Mutating a minibinder against a putative pterin-4-alpha-carbinolamine dehydratase

The target is a bacterial putative pterin-4-alpha-carbinolamine dehydratase: MKGLNYMLCIPHTSVSRSMLEAQCRRLINNIPGWELIRVENMMRLRCTFTFPDFREALAFTNSVGELAEAEQHHPELITEWGKVTVTWWTHSVKGVHMNDFIMAARTGVVANI

The starting binder, our first parent sequence, is: GEEILPVTKVILWPEKKNKLAIYAAYNKNGQKEVFVKRAKKVSENKYLTSEGQEVTIDFEEKTFRMKISDNKYAVMKKGEMKRF

Co-folded model of the target and the binder:
Amino acid sequence: MKGLNYMLCIPHTSVSRSMLEAQCRRLINNIPGWELIRVENMMRLRCTFTFPDFREALAFTNSVGELAEAEQHHPELITEWGKVTVTWWTHSVKGVHMNDFIMAARTGVVANI
Amino acid sequence: GEEILPVTKVILWPEKKNKLAIYAAYNKNGQKEVFVKRAKKVSENKYLTSEGQEVTIDFEEKTFRMKISDNKYAVMKKGEMKRF
Repeated sequence: MKGLNYMLCIPHTSVSRSMLEAQCRRLINNIPGWELIRVENMMRLRCTFTFPDFREALAFTNSVGELAEAEQHHPELITEWGKVTVTWWTHSVKGVHMNDFIMAARTGVVANI
Repeated sequence: GEEILPVTKVILWPEKKNKLAIYAAYNKNGQKEVFVKRAKKVSENKYLTSEGQEVTIDFEEKTFRMKISDNKYAVMKKGEMKRF
């Protein structure tokens, strides 16, 4: 459970590959609230966070943006009244990389700090 | 005068090669916001962010100070500090 929060994001190489679905389904149990989805047959990690209003949703959006800039890995962020949907995946591997699980776990830290 | 951004909680992740990931929560106009920085240790209590910001962290006293710009600082003198 705690291993993902302590892991460091690693640089991709030209031989980096996306994780297998079976690997993702085992690992996602370590990040409660996240779901494994497919968009255009590529896997992604998605979680929705709720807030009392738009102002707090926007503040959370900006905070996740700060995380993304610090790690130089960026998610899709969809901000609505009372809701922010965060989606992580890695374009260069056309799917989910271990870094995406690490970022998902750290998104949870941002949400709960 | 100096502008002080009052930090209320800091989470610190040690990383390889004397680096530190810093998550700091502060209140801005009634909203909790978080900034995230990666910093390299330069001396006992001092770190330098990749953007060149000087950070002073005392783990025993649980104090935190980061220079944001010439007259603006993020400071925690009384708050929560967690180190992983």

All structures and binding effects here are predicted by computation rather than measured.

The first mutant, V36N, is predicted to bind the target far more loosely than the parent sequence. Binder Val36, on strand 4, rests against Glu66, Leu67 and Ala70 of a target helix. With asparagine, no reliable bound arrangement emerges. The likely reason is that a polar amide pays to shed its water and gets little back from this largely nonpolar patch.

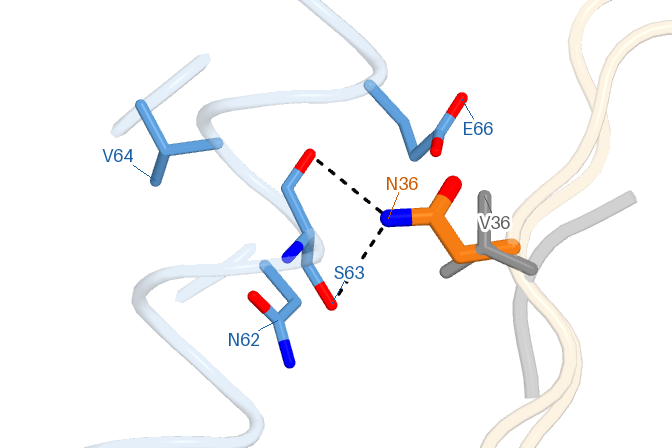
V36N near target Asn62, Ser63, Val64 and Glu66, with the old binder laid onto the new pose, the old side chain gray, the new one orange and target residues blue. These views use one predicted model apiece and draw its polar contacts as dashes; the text goes by what most predictions agree on, which may be fewer bonds.

Relative to the parent sequence, I11V makes the predicted interaction neither appreciably stronger nor weaker. Binder Ile11, on strand 2, lies against Ile113 at the end of the target chain, and valine keeps that contact. The extra carbon appears dispensable, and the parent sequence stays as it is.

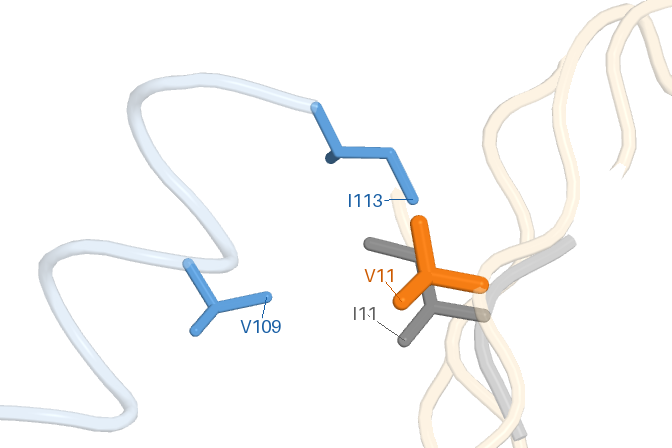
I11V beside target Val109 and Ile113.

The modelled interaction of the double mutant K9F, A25M loses much of its strength. Binder Lys9 on strand 2 and Ala25 on strand 3 both touch target Ile113, whereas the mutant cannot be placed with confidence. Bulkier side chains may crowd the space Ile113 occupies, but we cannot blame either mutation individually.

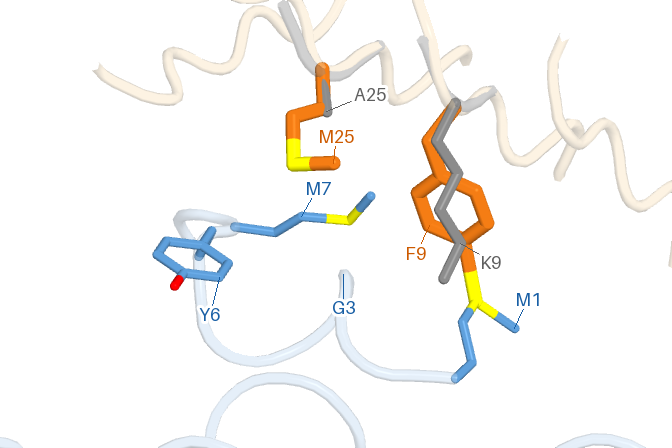
K9F and A25M with target Met1, Gly3, Tyr6 and Met7, the old binder overlaid on the new pose.

As a result of R38V, a great deal of predicted affinity is lost. Binder Arg38, on strand 4, lies against target Glu71 and forms a salt bridge with it. Valine has neither the reach nor the charge to do this, which probably explains why the mutant has no dependable binding mode.

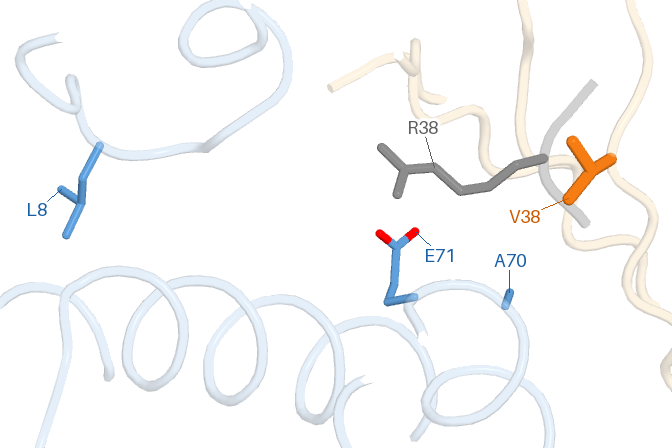
R38V with target Leu8, Ala70 and Glu71.

With I11K, computed affinity roughly holds. Lysine still contacts target Ile113, presumably through its hydrocarbon stem, although binder Arg38 loses its packing against target Glu71. Position 11 seems tolerant, but there is no clear gain to carry forward.

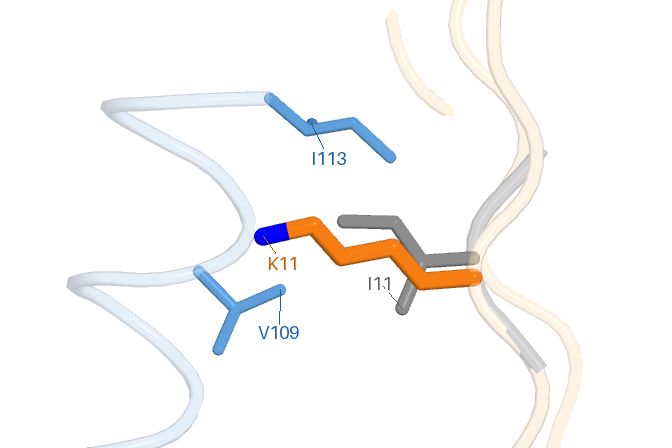
I11K next to target Val109 and Ile113.

Following K32A, expected affinity decreases sharply from that of the parent sequence. Binder Lys32, on strand 4, hydrogen bonds to the backbone of target Ile113. Alanine's methyl group cannot do so, and no convincing complex is obtained. The bond may help anchor the end of the target chain.

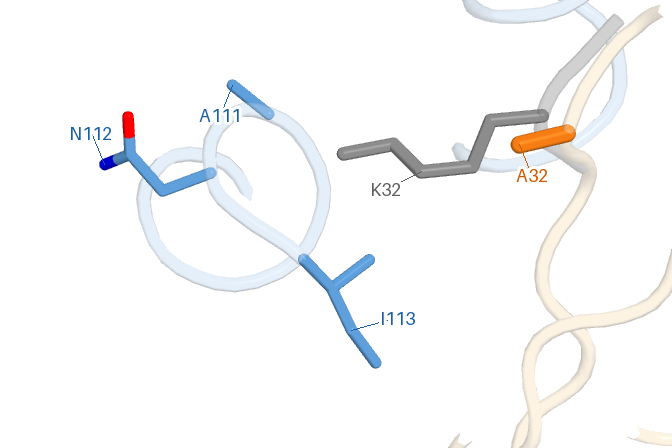
K32A with target Ala111, Asn112 and Ile113.

The K32I mutant is predicted to bind far more loosely as well. Isoleucine offers more hydrocarbon than alanine, yet its side chain cannot hydrogen bond to target Ile113 either, and the binder's placement is again uncertain. Nonpolar bulk apparently does not substitute for lysine's long, amine-tipped chain.

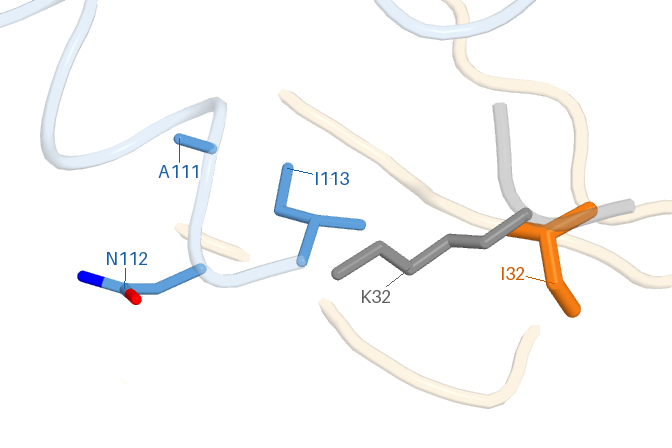
K32I with target Ala111, Asn112 and Ile113.

Relative to the parent sequence, W13I makes the predicted interaction much stronger. Binder Trp13, on strand 2, hydrogen bonds to the backbone of target Asn5 and presses against target Asn5, Tyr6 and Val109. Isoleucine only grazes target Asn5, Tyr6 and Arg106, but contacts appear elsewhere: binder Ile11 meets target Val109, and binder Phe84, in a loop, meets target Asn5. Perhaps removing the large ring lets the surrounding surfaces settle together. Notice that a well-connected residue need not be the most favorable one. This mutant becomes the parent sequence.

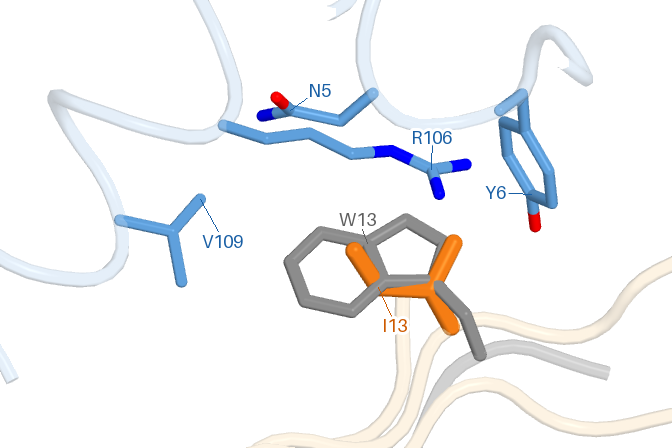
W13I among target Asn5, Tyr6, Arg106 and Val109.

The modelled interaction of the K32T mutant loses strength against the new parent sequence. Binder Lys32 here both packs against target Ile113 and bonds to its backbone, while threonine merely brushes target Ala59. Threonine can donate a hydrogen bond but is probably too short to make this one, so lysine stays.

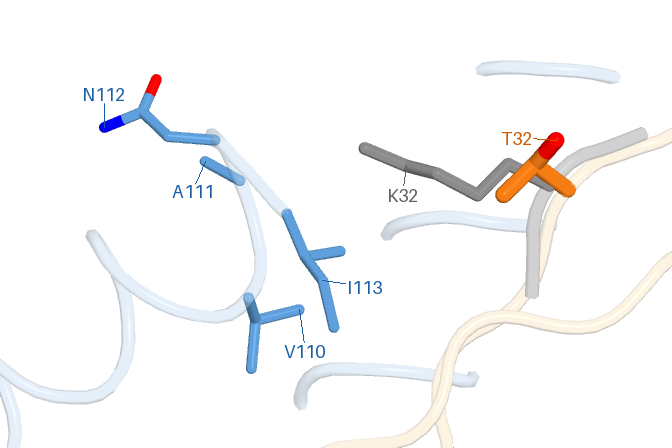
K32T with target Val110, Ala111, Asn112 and Ile113.

As a result of V36L, much of the computed affinity is lost. Binder Val36 fits against target Glu66, Leu67 and Ala70, but leucine yields no trustworthy complex. Since leucine is also nonpolar, polarity cannot explain both this result and V36N. Both replacements branch farther from the backbone than valine, suggesting that shape matters here.

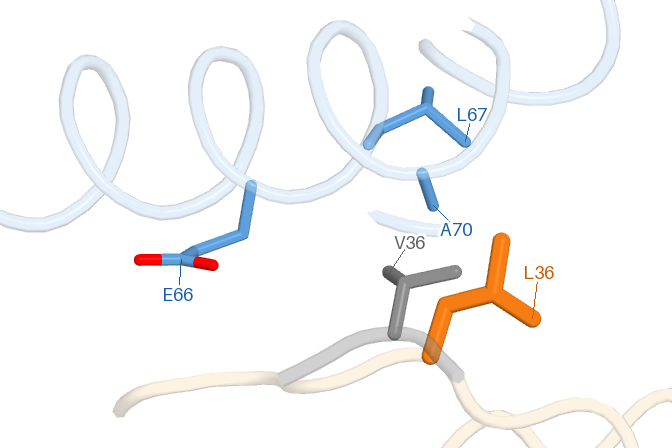
V36L with target Glu66, Leu67 and Ala70.

With E15Y and Q31F together, predicted affinity decreases steeply. Binder Glu15, on strand 2, touches target Leu8 and forms a salt bridge with target Arg106, despite lying near the like charge of target Glu71. Tyrosine trades these for contact with target Ala70. On strand 4, binder Gln31 touches target Arg55 and Glu56, while phenylalanine keeps only Arg55. Binder Lys16 also leaves target Leu8, and binder Val34 leaves target Val110. The missing salt bridge is a plausible cause, but this mutant cannot separate the two mutations.

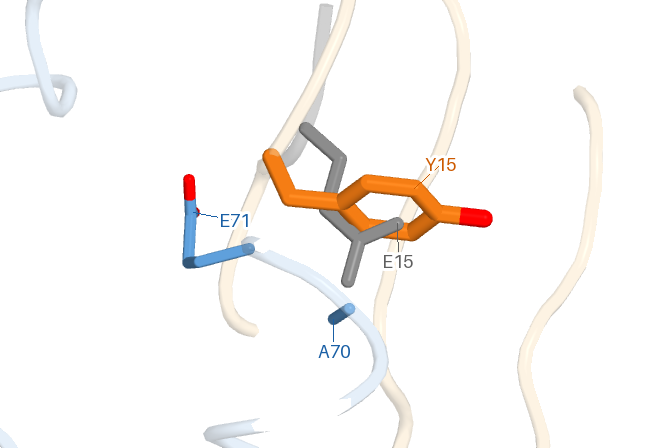
E15Y with target Ala70 and Glu71, the old binder overlaid on the new pose.

Following I13V, expected affinity is about maintained. Where binder Ile13 makes only glancing contact, valine nestles against target Leu8 and Cys9. Target Leu8 also gains binder Phe84 as a partner while losing binder Glu15 and Lys16. These exchanges may cancel, and the parent sequence keeps Ile13.

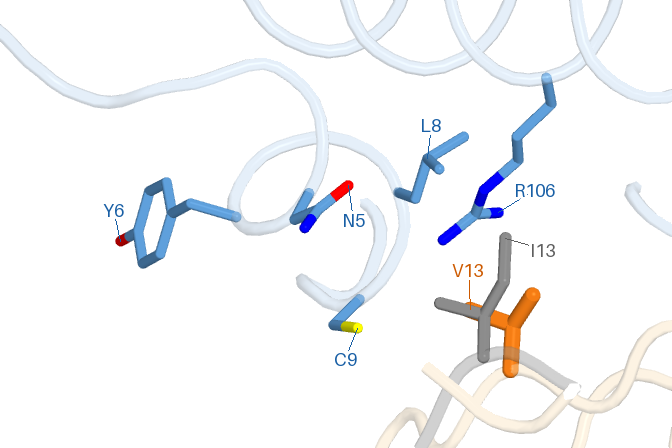
I13V among target Asn5, Tyr6, Leu8, Cys9 and Arg106.

The E15W mutant is predicted to bind far more loosely. It removes the charge that pairs binder Glu15 with target Arg106, puts a large ring where glutamate touches target Leu8, and has no well-defined bound position. Any relief of repulsion from target Glu71 seems outweighed by the lost salt bridge, the added bulk, or both.

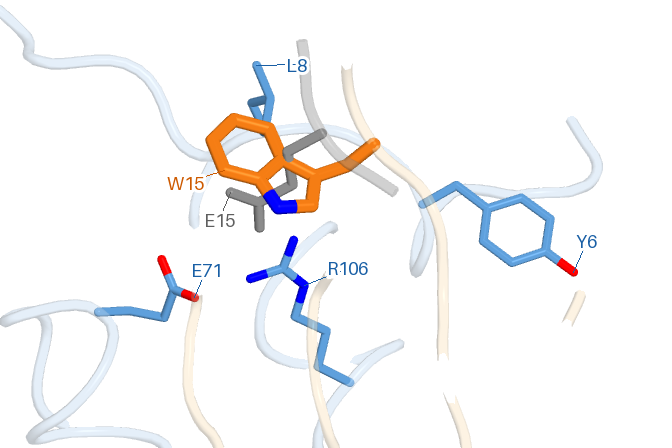
E15W with target Tyr6, Leu8, Glu71 and Arg106.

Relative to the parent sequence, Y23D makes the computed interaction much weaker. Binder Tyr23, on strand 3, spans target Leu67, Arg106, Val109 and Val110. With aspartate, the complex cannot be modelled reliably. A short, charged side chain probably cannot cover this mostly hydrophobic helical surface, and would be costly to bury there.

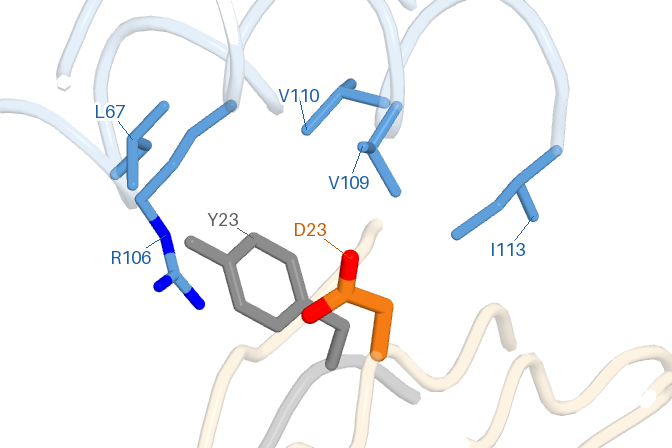
Y23D with target Leu67, Arg106, Val109, Val110 and Ile113.

The predicted interaction of the double mutant I11V, E33S gains strength over the parent sequence. Binder Val11 retains isoleucine's contacts with target Val109 and Ile113. On strand 4, binder Ser33 only skims target Ala59 and Ser63, as glutamate does. Elsewhere, binder Gln31 gains a hydrogen bond to the backbone of target Arg55, while binder Glu15 and Lys16 lose contact with target Leu8. The contacts at the mutated positions do not explain the gain. I11V alone is neutral in the starting binder, which hints at E33S, but that background differs and E33S is never tested alone. Both mutations are carried forward.

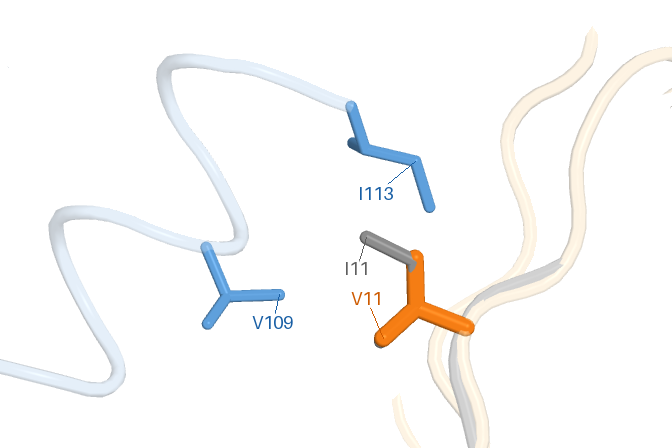
I11V with target Val109 and Ile113, the old binder overlaid on the new pose.

As a result of R38K, predicted affinity is gained. Binder Lys38 preserves arginine's packing and salt bridge with target Glu71 and adds contact with target Ala70, though it sits near the positive charge of target Arg106. Binder Lys16 now reaches target Pro11, and binder Gln31 loses its hydrogen bond to target Arg55. Read alongside R38V, this suggests that the site favors a long, positive side chain, with the slimmer lysine fitting more easily. The mutation is kept.

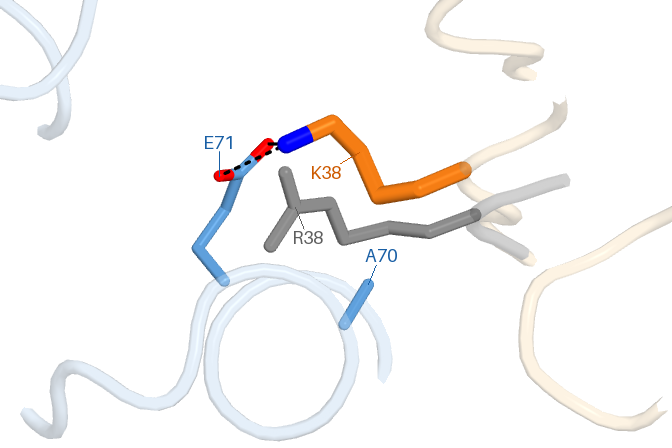
R38K beside target Ala70 and Glu71.

The best design overall carries I11V, W13I, E33S and R38K. Its interface is modelled with confidence, and it is predicted to bind far more tightly than the starting binder.

Its sequence is: GEEILPVTKVVLIPEKKNKLAIYAAYNKNGQKSVFVKKAKKVSENKYLTSEGQEVTIDFEEKTFRMKISDNKYAVMKKGEMKRF

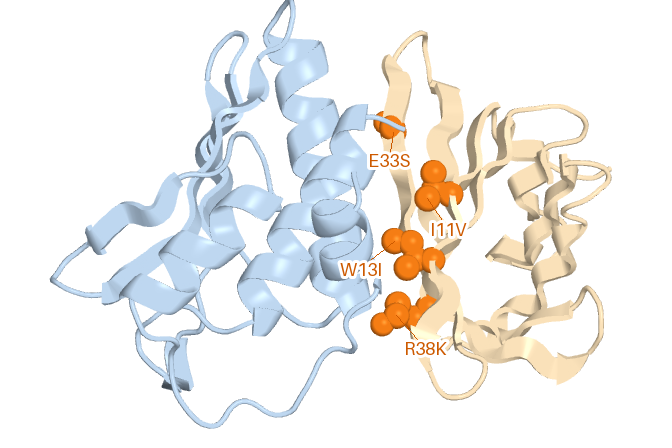
The whole final complex, with the target pale blue, the binder pale orange and the side chains that differ from the start as orange spheres.

What does this target want from a binder? The predictions favor strands that present a closely fitted, largely nonpolar face to its helices. On the binder, that means an aromatic Tyr23 over target Leu67, Val109 and Val110, and a compact Val36 against target Glu66, Leu67 and Ala70. Binder Val34 adds packing and a backbone hydrogen bond to target Ser63, although its importance is untested. Around this center, the predictions favor polar side chains that can reach their partners: binder Lys32 for the backbone of target Ile113, binder Glu15 for target Arg106, and a positive residue at binder position 38, preferably lysine, for target Glu71.

At binder position 13 they favor a modest branched side chain, isoleucine or valine, over tryptophan; in the best design, Ile13 lies against target Leu8, Cys9 and Arg106. Binder position 11 accepts isoleucine, valine or lysine, and Ser33 is supported only together with Val11. The changes they disfavor in the binder are enlarging positions 9 and 25 together, placing a large aromatic ring at 15, putting aspartate at 23, shortening Lys32, exchanging Val36 for asparagine or leucine, and leaving position 38 short and uncharged.